User: The target is a beta-lactamase-inhibitor-like PepSY-like domain-containing protein from Bacteroidota.

Target sequence: MKKISLIILLGVSTALTFSSFKTTIVKTSQHRRIEEVEYDTINFESTIVSGVKLGGPYGALLEKLGSPDSVRKEETPDAQNSDHFEIYLYGKDSFYVMDEIVSGFELKSTKFQLDNLGGLKVGDPIAKVKKMFPKSYKFRDIDEFNPSWITISVQFGSSDSFLEIYCENSKIKSITTVTDDEEEEE

Starting minibinder: SRRRIRRKIASLEAAYEAYRALKEYYYQLNMEAGGGDEVLADIIQNIYIIQRRLRKRIQKLRAQL

Computed backbone of the complex, before any changes:
């Protein structure tokens, strides 16, 4: 195990002649510039996966896509009984259902497409994503150790939710809906 | 309060750098194993996802300052 110690100490002292001293405490920090980020936006309820609308009734999964391979029911830790969260599995692809509403998905196969986004699907070239979402592409996340790992995030409206388009080797490997639901203070 | 937001940002930035260090450790471990260990690659990819989440949270908090 490699131990990494990040000790940044105040480390500026000027040895000066004795006529007078101004002691300047200099905190040296290495800031990576985090530039202002602006994402392209899409409308959640206009997002349709092979005929299945986000925010629509879960019955559309059965009607449009047929019987899932399985349905996993996740009991929430809240124990509130008001939240029914289920995952409908179609091979490597999954759809999230919350309270009988299609709330999200994770697409990993080439079977399904985003109807209202030019038929975007797994296997498409990253160049298609760059053309459709140039603002989001500008701020793509590139892994520093695996530079072929690139994620383009498209925001749902002004919400904390994103359509994340993960690419490997310049091709879409997965398309996933993600919500940042941390921070329910006040 | 802006002080509370700045403290939260600093905490998230520290977590981001800790995950970067952990990712480096697993990356070096995978390279020592020949670069083809699928379990280590999955771990590194999960850390990549975590770092992306942290970056978005930091950006959101900075927009509130």
């Amino acid at each position: 195990m490699k131990k990494i110690s990040l000790i940044i100490l105040l480390g500026v002292s000027t040895a000066l002649t004795f006529s007078s001293f101004k002691t300047t405490i200099v905190k040296t920090s290495q800031h990576r510039r985090i530039e202002e980020v602006e994402y392209d936006t899409i409308n959640f309820e206009s997002t349709i996966v092979s005929g299945v609308k986000l925010g629509g009734p879960y019955g559309a999964l059965l009607e449009k896509l047929g019987s899932p391979d399985s349905v996993r029911k996740e009991e929430t830790p809240d124990a509130q009984n008001s939240d029914h969260f289920e995952i409908y599995l179609y091979g490597k692809d999954s759809f999230y259902v919350m309270d009988e509403i299609v709330s999200g998905f994770e697409l990993k196969s080439t079977k399904f497409q985003l109807d209202n986004l030019g038929g975007l699907k797994v296997g498409d070239p990253i160049a298609k994503v760059k053309k459709m979402f140039p603002k989001s592409y500008k701020f793509r996340d590139i892994d520093e150790f695996n530079p072929s790992w690139i994620t383009i995030s498209v925001q749902f409206g002004s919400s904390d939710s994103f359509l994340e388009i993960y690419c490997e080797n310049s091709k879409i490997k997965s398309i996933t809906t993600v919500t940042d639901d941390e921070e329910e203070e006040e | 309060s802006r002080r509370r937001i700045r403290r939260k940002i600093a905490s998230l930035e520290a977590a981001y750098e800790a995950y970067r260090a952990l990712k480096e450790y697993y990356y070096q471990l995978n390279m020592e194993a020949g670069g083809g260990d699928e379990v280590l690659a999955d771990i590194i990819q999960n850390i990549y996802i975590i770092q992306r989440r942290l970056r978005k949270r930091i950006q959101k908090l900075r927009a509130q300052l």

Model: Every structure and binding outcome here is a computational prediction, not a measurement.

User: What is the expected affinity change for the binder variant with R52Q and R57Y?

Model: A large decrease, and no reliable pose emerges. On the binder's second helix, R52 forms a salt bridge with target E164, hydrogen-bonds to T151 and lies against D141, while binder R57 pairs with target D180 and E182. Removing positive charge from this acidic surface probably hurts, though either change could be responsible. The starting design stays as the baseline.

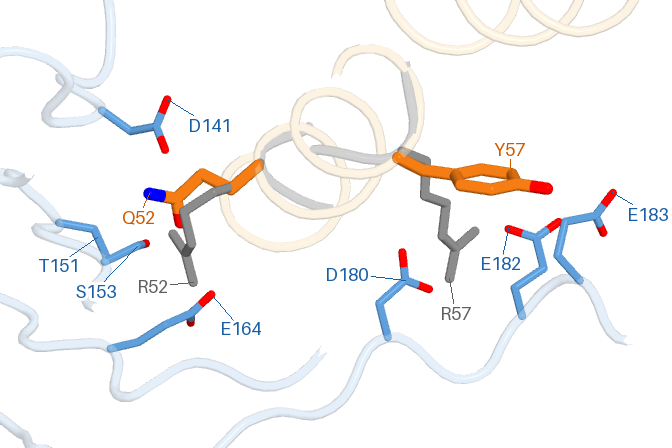
R52Q and R57Y laid onto the baseline pose, with old side chains gray, new ones orange and target residues, including E164 and D180, blue. The close-ups each come from a single predicted structure, whose polar contacts are dashed; only those that persist from model to model count as bonds in the text.

User: Is complex formation predicted to be favoured or disfavoured by K8A with R52L?

Model: Strongly disfavoured, with the binder's placement uncertain. K8, on its first helix, has no stable target contact, so suspicion falls on R52L. Leucine can reproduce neither the salt bridge to target E164 nor the hydrogen bond to T151.

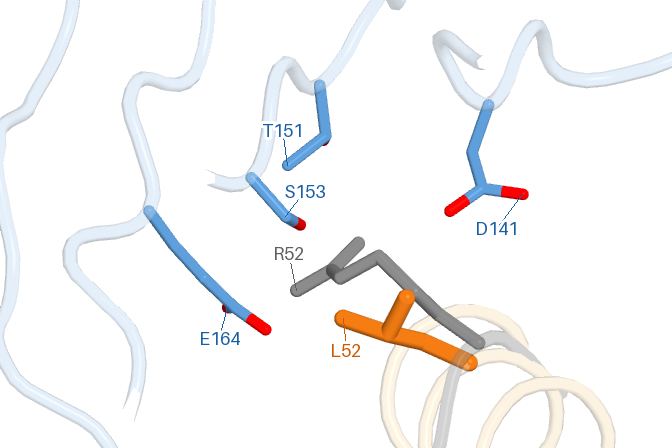
R52L laid onto the baseline pose, beside target D141, T151 and E164.

User: What's the modelled effect of A21R on binding?

Model: Neutral. The pose shifts, but neither alanine nor arginine at this first-helix position keeps in contact with the target. The change isn't carried forward.

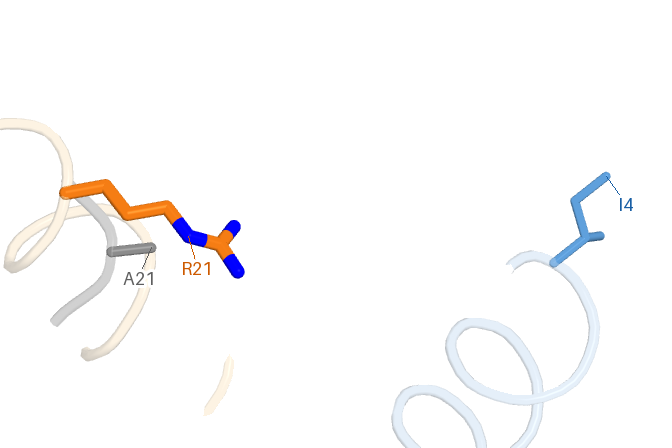
A21R, shown with target I4.

User: Is predicted binding worse or better with Y48L and R53W?

Model: Far worse, with no dependable pose. Binder Y48, on the second helix, sits among target D141, D143, W149 and Y166, hydrogen-bonding to T151 and the D141 backbone. Binder R53 pairs with target E164 and rests on V178. Losing either the hydroxyl or the charge could plausibly be costly.

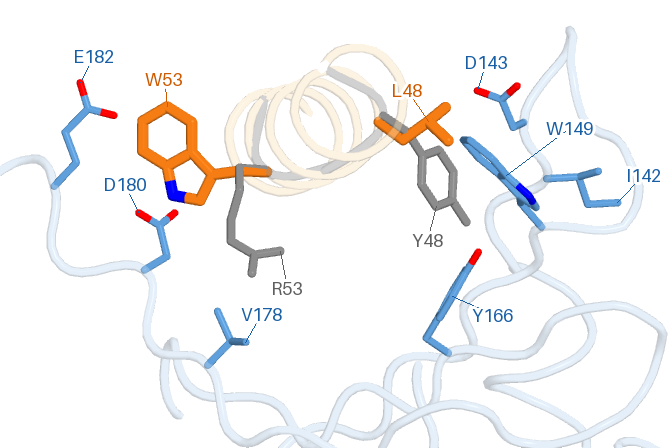
Y48L and R53W laid onto the baseline pose, with target D143, W149, Y166 and V178.

User: What's the verdict on Y48L with R62M?

Model: Unfavourable, with much weaker predicted binding and no trustworthy pose. Binder R62 has no lasting target contact to lose. That points toward Y48L, whose side chain cannot hydrogen-bond in this partly polar site, although the change isn't tested alone.

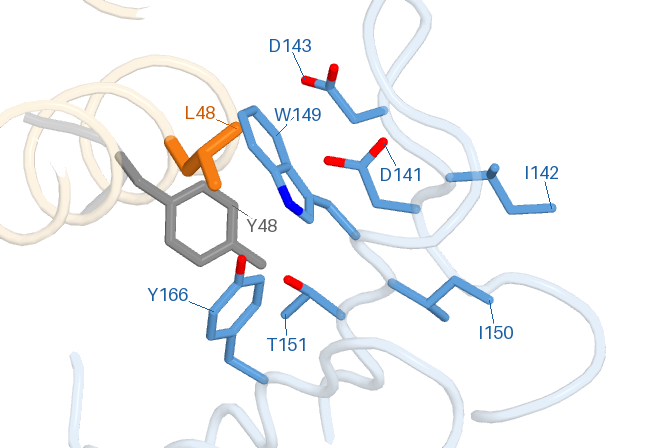
Y48L among target D141, D143, W149, T151 and Y166.

User: What affinity change is expected for R4N?

Model: None to speak of. The pose moves, but neither side chain near the start of the binder's first helix engages the target consistently. The baseline keeps R4.

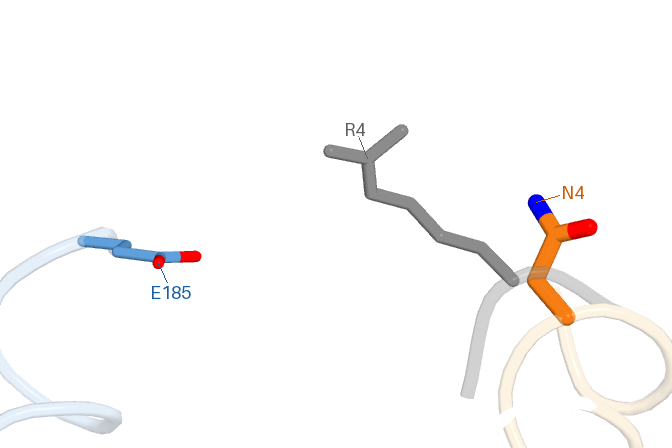
R4N, shown with target E185.

User: Do K23M and R53Y favour or disfavour the modelled complex?

Model: They strongly disfavour it, leaving the pose unresolved. Binder K23, on the first helix, pairs with target D143 and leans on F145, and binder R53 pairs with target E164. Methionine and tyrosine can pack but cannot form salt bridges, which may explain the loss.

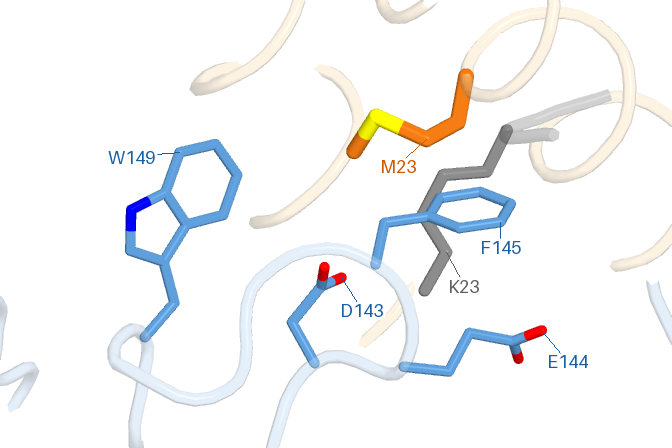
K23M beside target D143, E144, F145 and W149.

User: What's the computed effect of E24D with R53K on binding?

Model: Negative, and strongly so, with no reliable pose. Both changes preserve charge but shorten a side chain. Binder E24 lies against target F145, and binder R53 reaches target E164 and V178, so reach or shape seems to matter at one position or both.

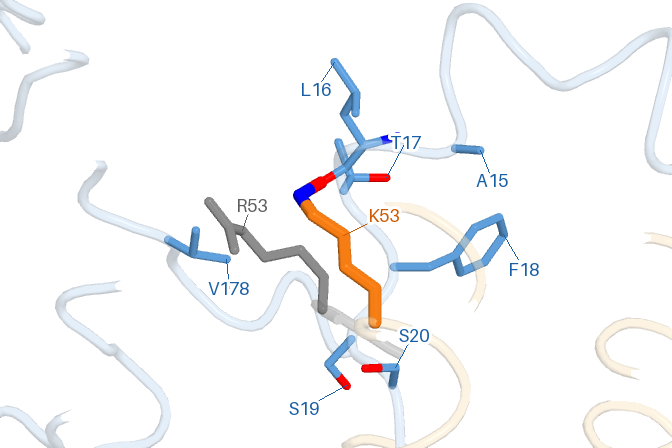
R53K with target V178 and the stretch from A15 to S20.

User: Is binding expected to be worse or better with K56L?

Model: Worse. Binder K56, on the second helix, hydrogen-bonds to target S153, rests on F162 and forms a salt bridge with E164. In the shifted pose, leucine meets only target Y39. That contact, and a new one between binder R4 and target E186, apparently cannot replace the polar interactions.

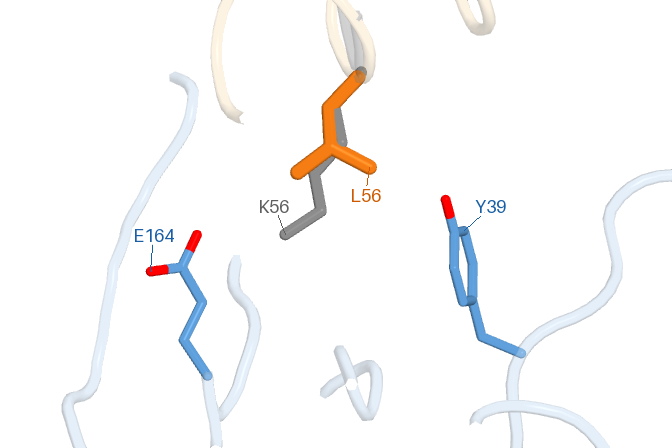
K56L with target Y39 and E164, the old binder laid onto the new pose.

User: What's the verdict on Y48S with R62I?

Model: Neutral. Predicted binding is essentially unchanged, and the baseline stands. Binder S48 loses tyrosine's contacts but hydrogen-bonds to target D143, while binder I62 grazes target I34. As the pose shifts, binder Q45 gains a hydrogen bond to target E168, and binder R52 a salt bridge to target D141. These may compensate. Set beside the leucine variants, this suggests that polarity matters more than bulk at position 48.

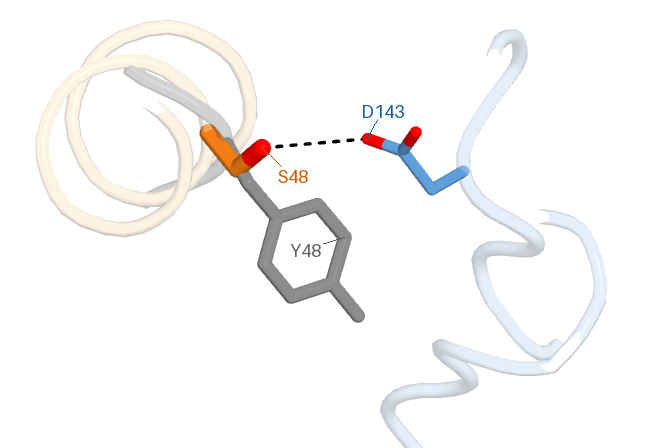
Y48S with target D143, the old binder laid onto the new pose.

User: What is the expected affinity change for K8R?

Model: Next to none, so it isn't kept. The pose shifts and arginine forms a salt bridge with target E185, where lysine has no regular partner. A pairing so near the target's chain end may be too mobile to add much.

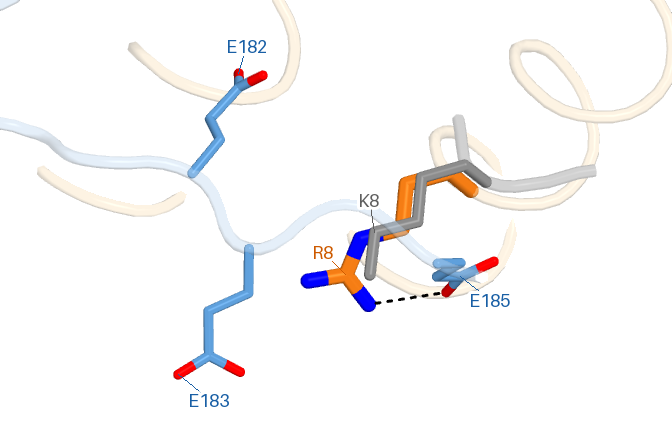
K8R near target E182, E183 and E185.

User: Is complex formation predicted to be favoured or disfavoured by R4D with K23S?

Model: Heavily disfavoured, and the binder cannot be placed with confidence. Serine lacks the charge and length that binder K23 brings to target D143 and F145. Binder R4 has no stable contact and tolerates asparagine, but aspartate might be repelled by this acidic target, so both changes could contribute.

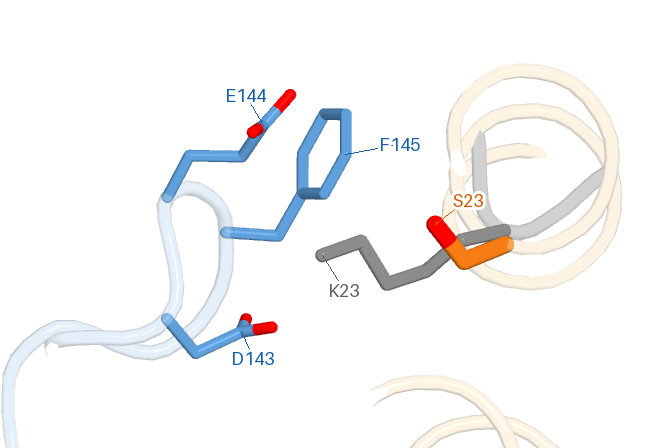
K23S laid onto the baseline pose, beside target D143, E144 and F145.

User: What's the modelled effect of K56R on binding?

Model: Positive. In a shifted pose, arginine keeps lysine's contacts with target S153, F162 and E164, and adds a salt bridge to D180 and packing against Y39. Its broad, flat charged group probably serves the acidic and aromatic neighbours together, where leucine offers only packing. This variant becomes the baseline.

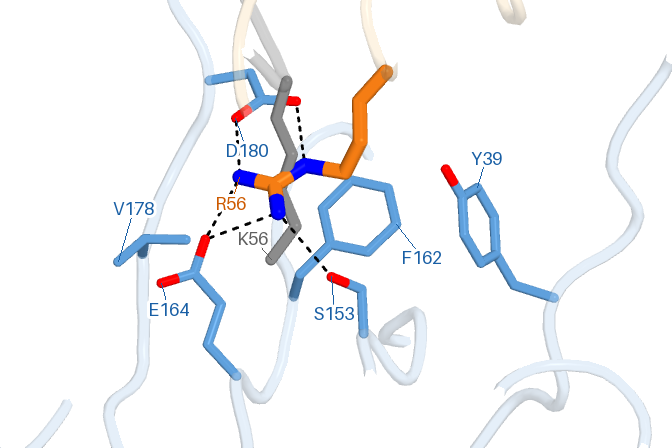
K56R among target Y39, S153, F162, E164 and D180.

User: Against that baseline, is predicted binding worse or better with Y26L and Y48R?

Model: Better, and both are carried forward. Binder R48 keeps hydrogen bonds to target T151 and the D141 backbone, adds one to the W149 backbone, and forms salt bridges with D141 and D143. Y26L gives up a first-helix contact with target I7.

The pose shifts, bringing binder Y16 onto target I34, and binder Y27 onto target W149 and the F145 backbone. Some contacts go, including binder R52's hydrogen bond to target T151. A positive charge beside the aspartates is the likeliest benefit, but neither change is isolated.

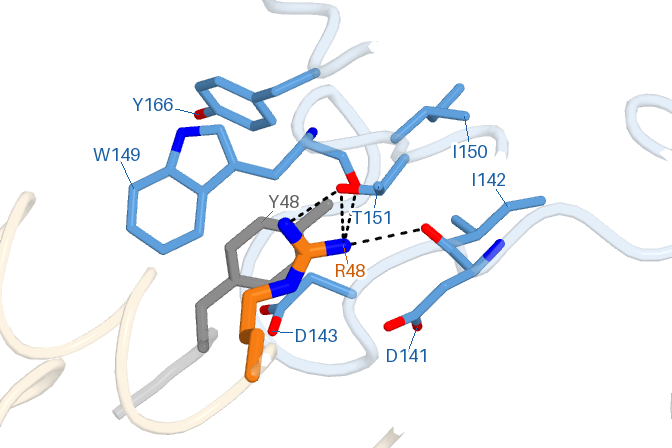
Y48R among target D141, D143, W149 and T151.

User: What's the verdict on Y27F with N46A?

Model: Neutral. Computed binding stays about level, and neither is kept. Without the hydroxyl, binder F27 loses the hydrogen bond to the target's F145 backbone, but still lies against F145 and trades W149 for N146 as the pose moves. The ring therefore seems to matter more than the hydroxyl. Binder position 46 has no regular contact either way.

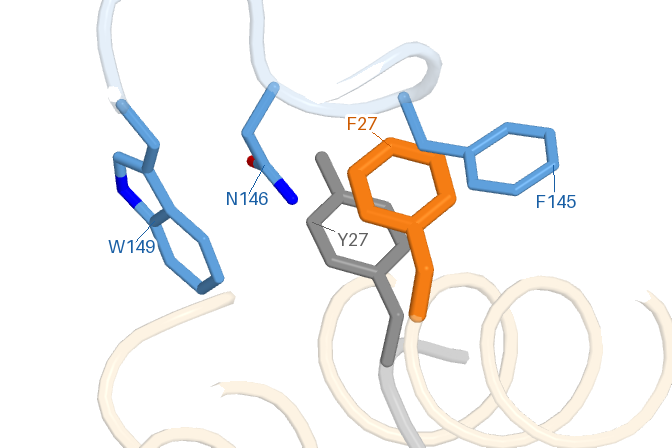
Y27F beside target F145, N146 and W149.

User: What affinity change is expected for K8E with Q45E?

Model: A decrease, so the baseline stands. Binder Q45, on the second helix, rests on target Y166 and hydrogen-bonds to it, whereas glutamate only brushes it in the shifted pose. K8E loses a faint contact with target E185, and binder L22 leaves target V12. The lost hydrogen bond and the added negative charge are both plausible causes.

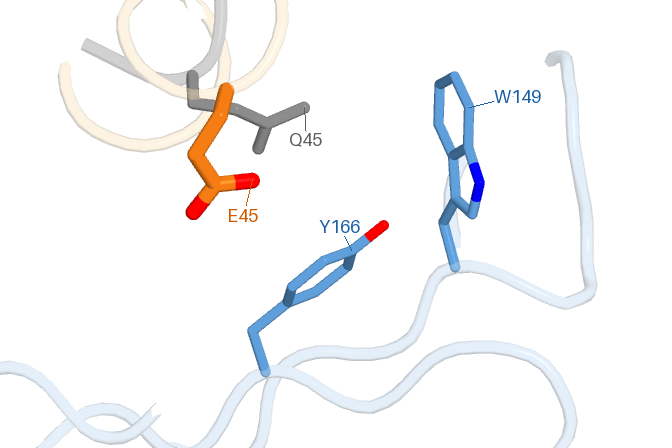
Q45E beside target W149 and Y166.

User: Do K8R and I44L favour or disfavour the modelled complex?

Model: Neither; formation is about the same, and they aren't kept. Binder R8 turns a faint contact into salt bridges with target E183 and E185, again without evident benefit. On the second helix, leucine covers target W149 as isoleucine does. The shifted pose also sheds some packing and puts binder R20 near the like-charged target R32, which may offset any gain.

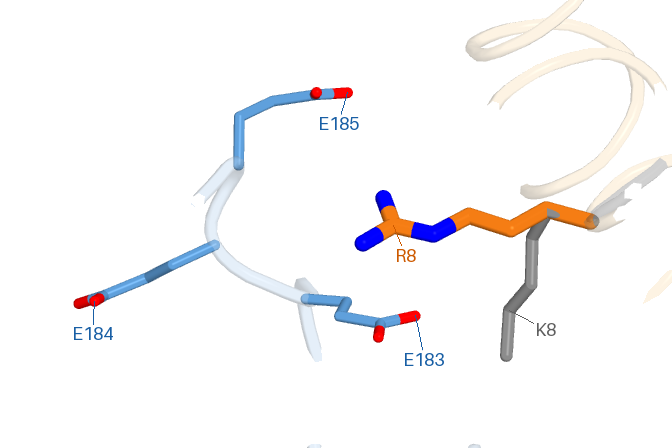
K8R with target E183, E184 and E185, the old binder laid onto the new pose.

User: What's the predicted effect of N30Y with A41H on binding?

Model: Positive. Neither original residue holds a target contact. Now Y30, on the binder's first helix, lies against target W149. H41, on its second, meets target W149 and Y166 and hydrogen-bonds to Y166 and E168. With the shift in pose, binder Y27 gains target N146, while binder I49 loses target V178. The new rings probably help by enclosing the aromatic patch, though their shares can't be separated. Both join the baseline.

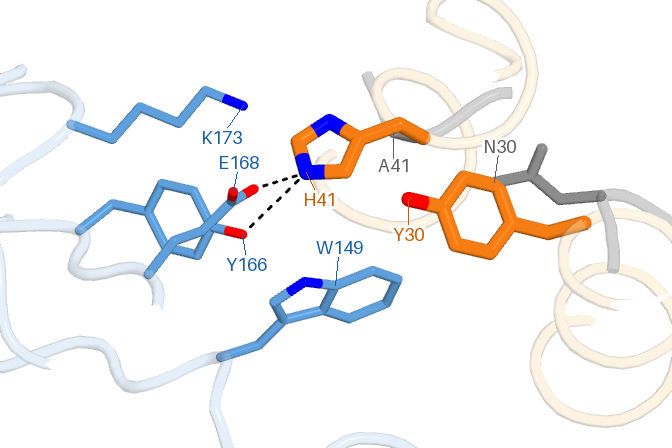
N30Y and A41H with target W149, Y166, E168 and K173.

User: Which design is best overall?

Model: That last variant, which carries Y26L, N30Y, A41H, Y48R and K56R. It is predicted to bind far better than the start, with a confidently modelled interface.

Its sequence: SRRRIRRKIASLEAAYEAYRALKEYLYQLYMEAGGGDEVLHDIIQNIRIIQRRLRRRIQKLRAQL

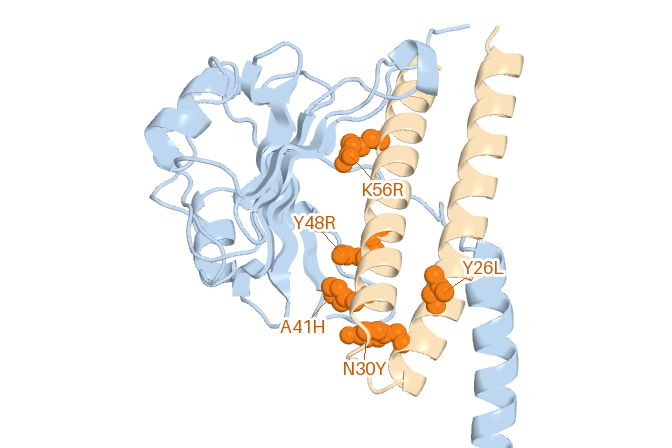
The whole final complex, with the target pale blue, the binder pale orange and side chains that differ from the start as orange spheres.

User: What does this target want from a binder?

Model: The predictions favour a positively charged second helix facing the target's acidic residues. Arginine suits binder position 48, against target D141 and D143; position 52, against D141 and E164; and position 56, against E164 and D180, where it outperforms lysine. Binder R53 and K23, which pair with target D180 and D143 in the final design, also look worth keeping, although they are only ever changed alongside other residues.

They also favour covering the target's aromatic F145, W149 and Y166. On the binder, that means rings at positions 27, 30 and 41, a hydrophobic side chain at 44, and hydrogen-bonding groups at 41 and 45.

The predictions argue against leucine at binder positions 48, 52 and 56, against removing the central positive charges, and more tentatively against adding acidic residues. Arginine at peripheral positions 8 or 21 brings no expected gain, so charge seems most useful where it meets an acidic partner within the packed interface.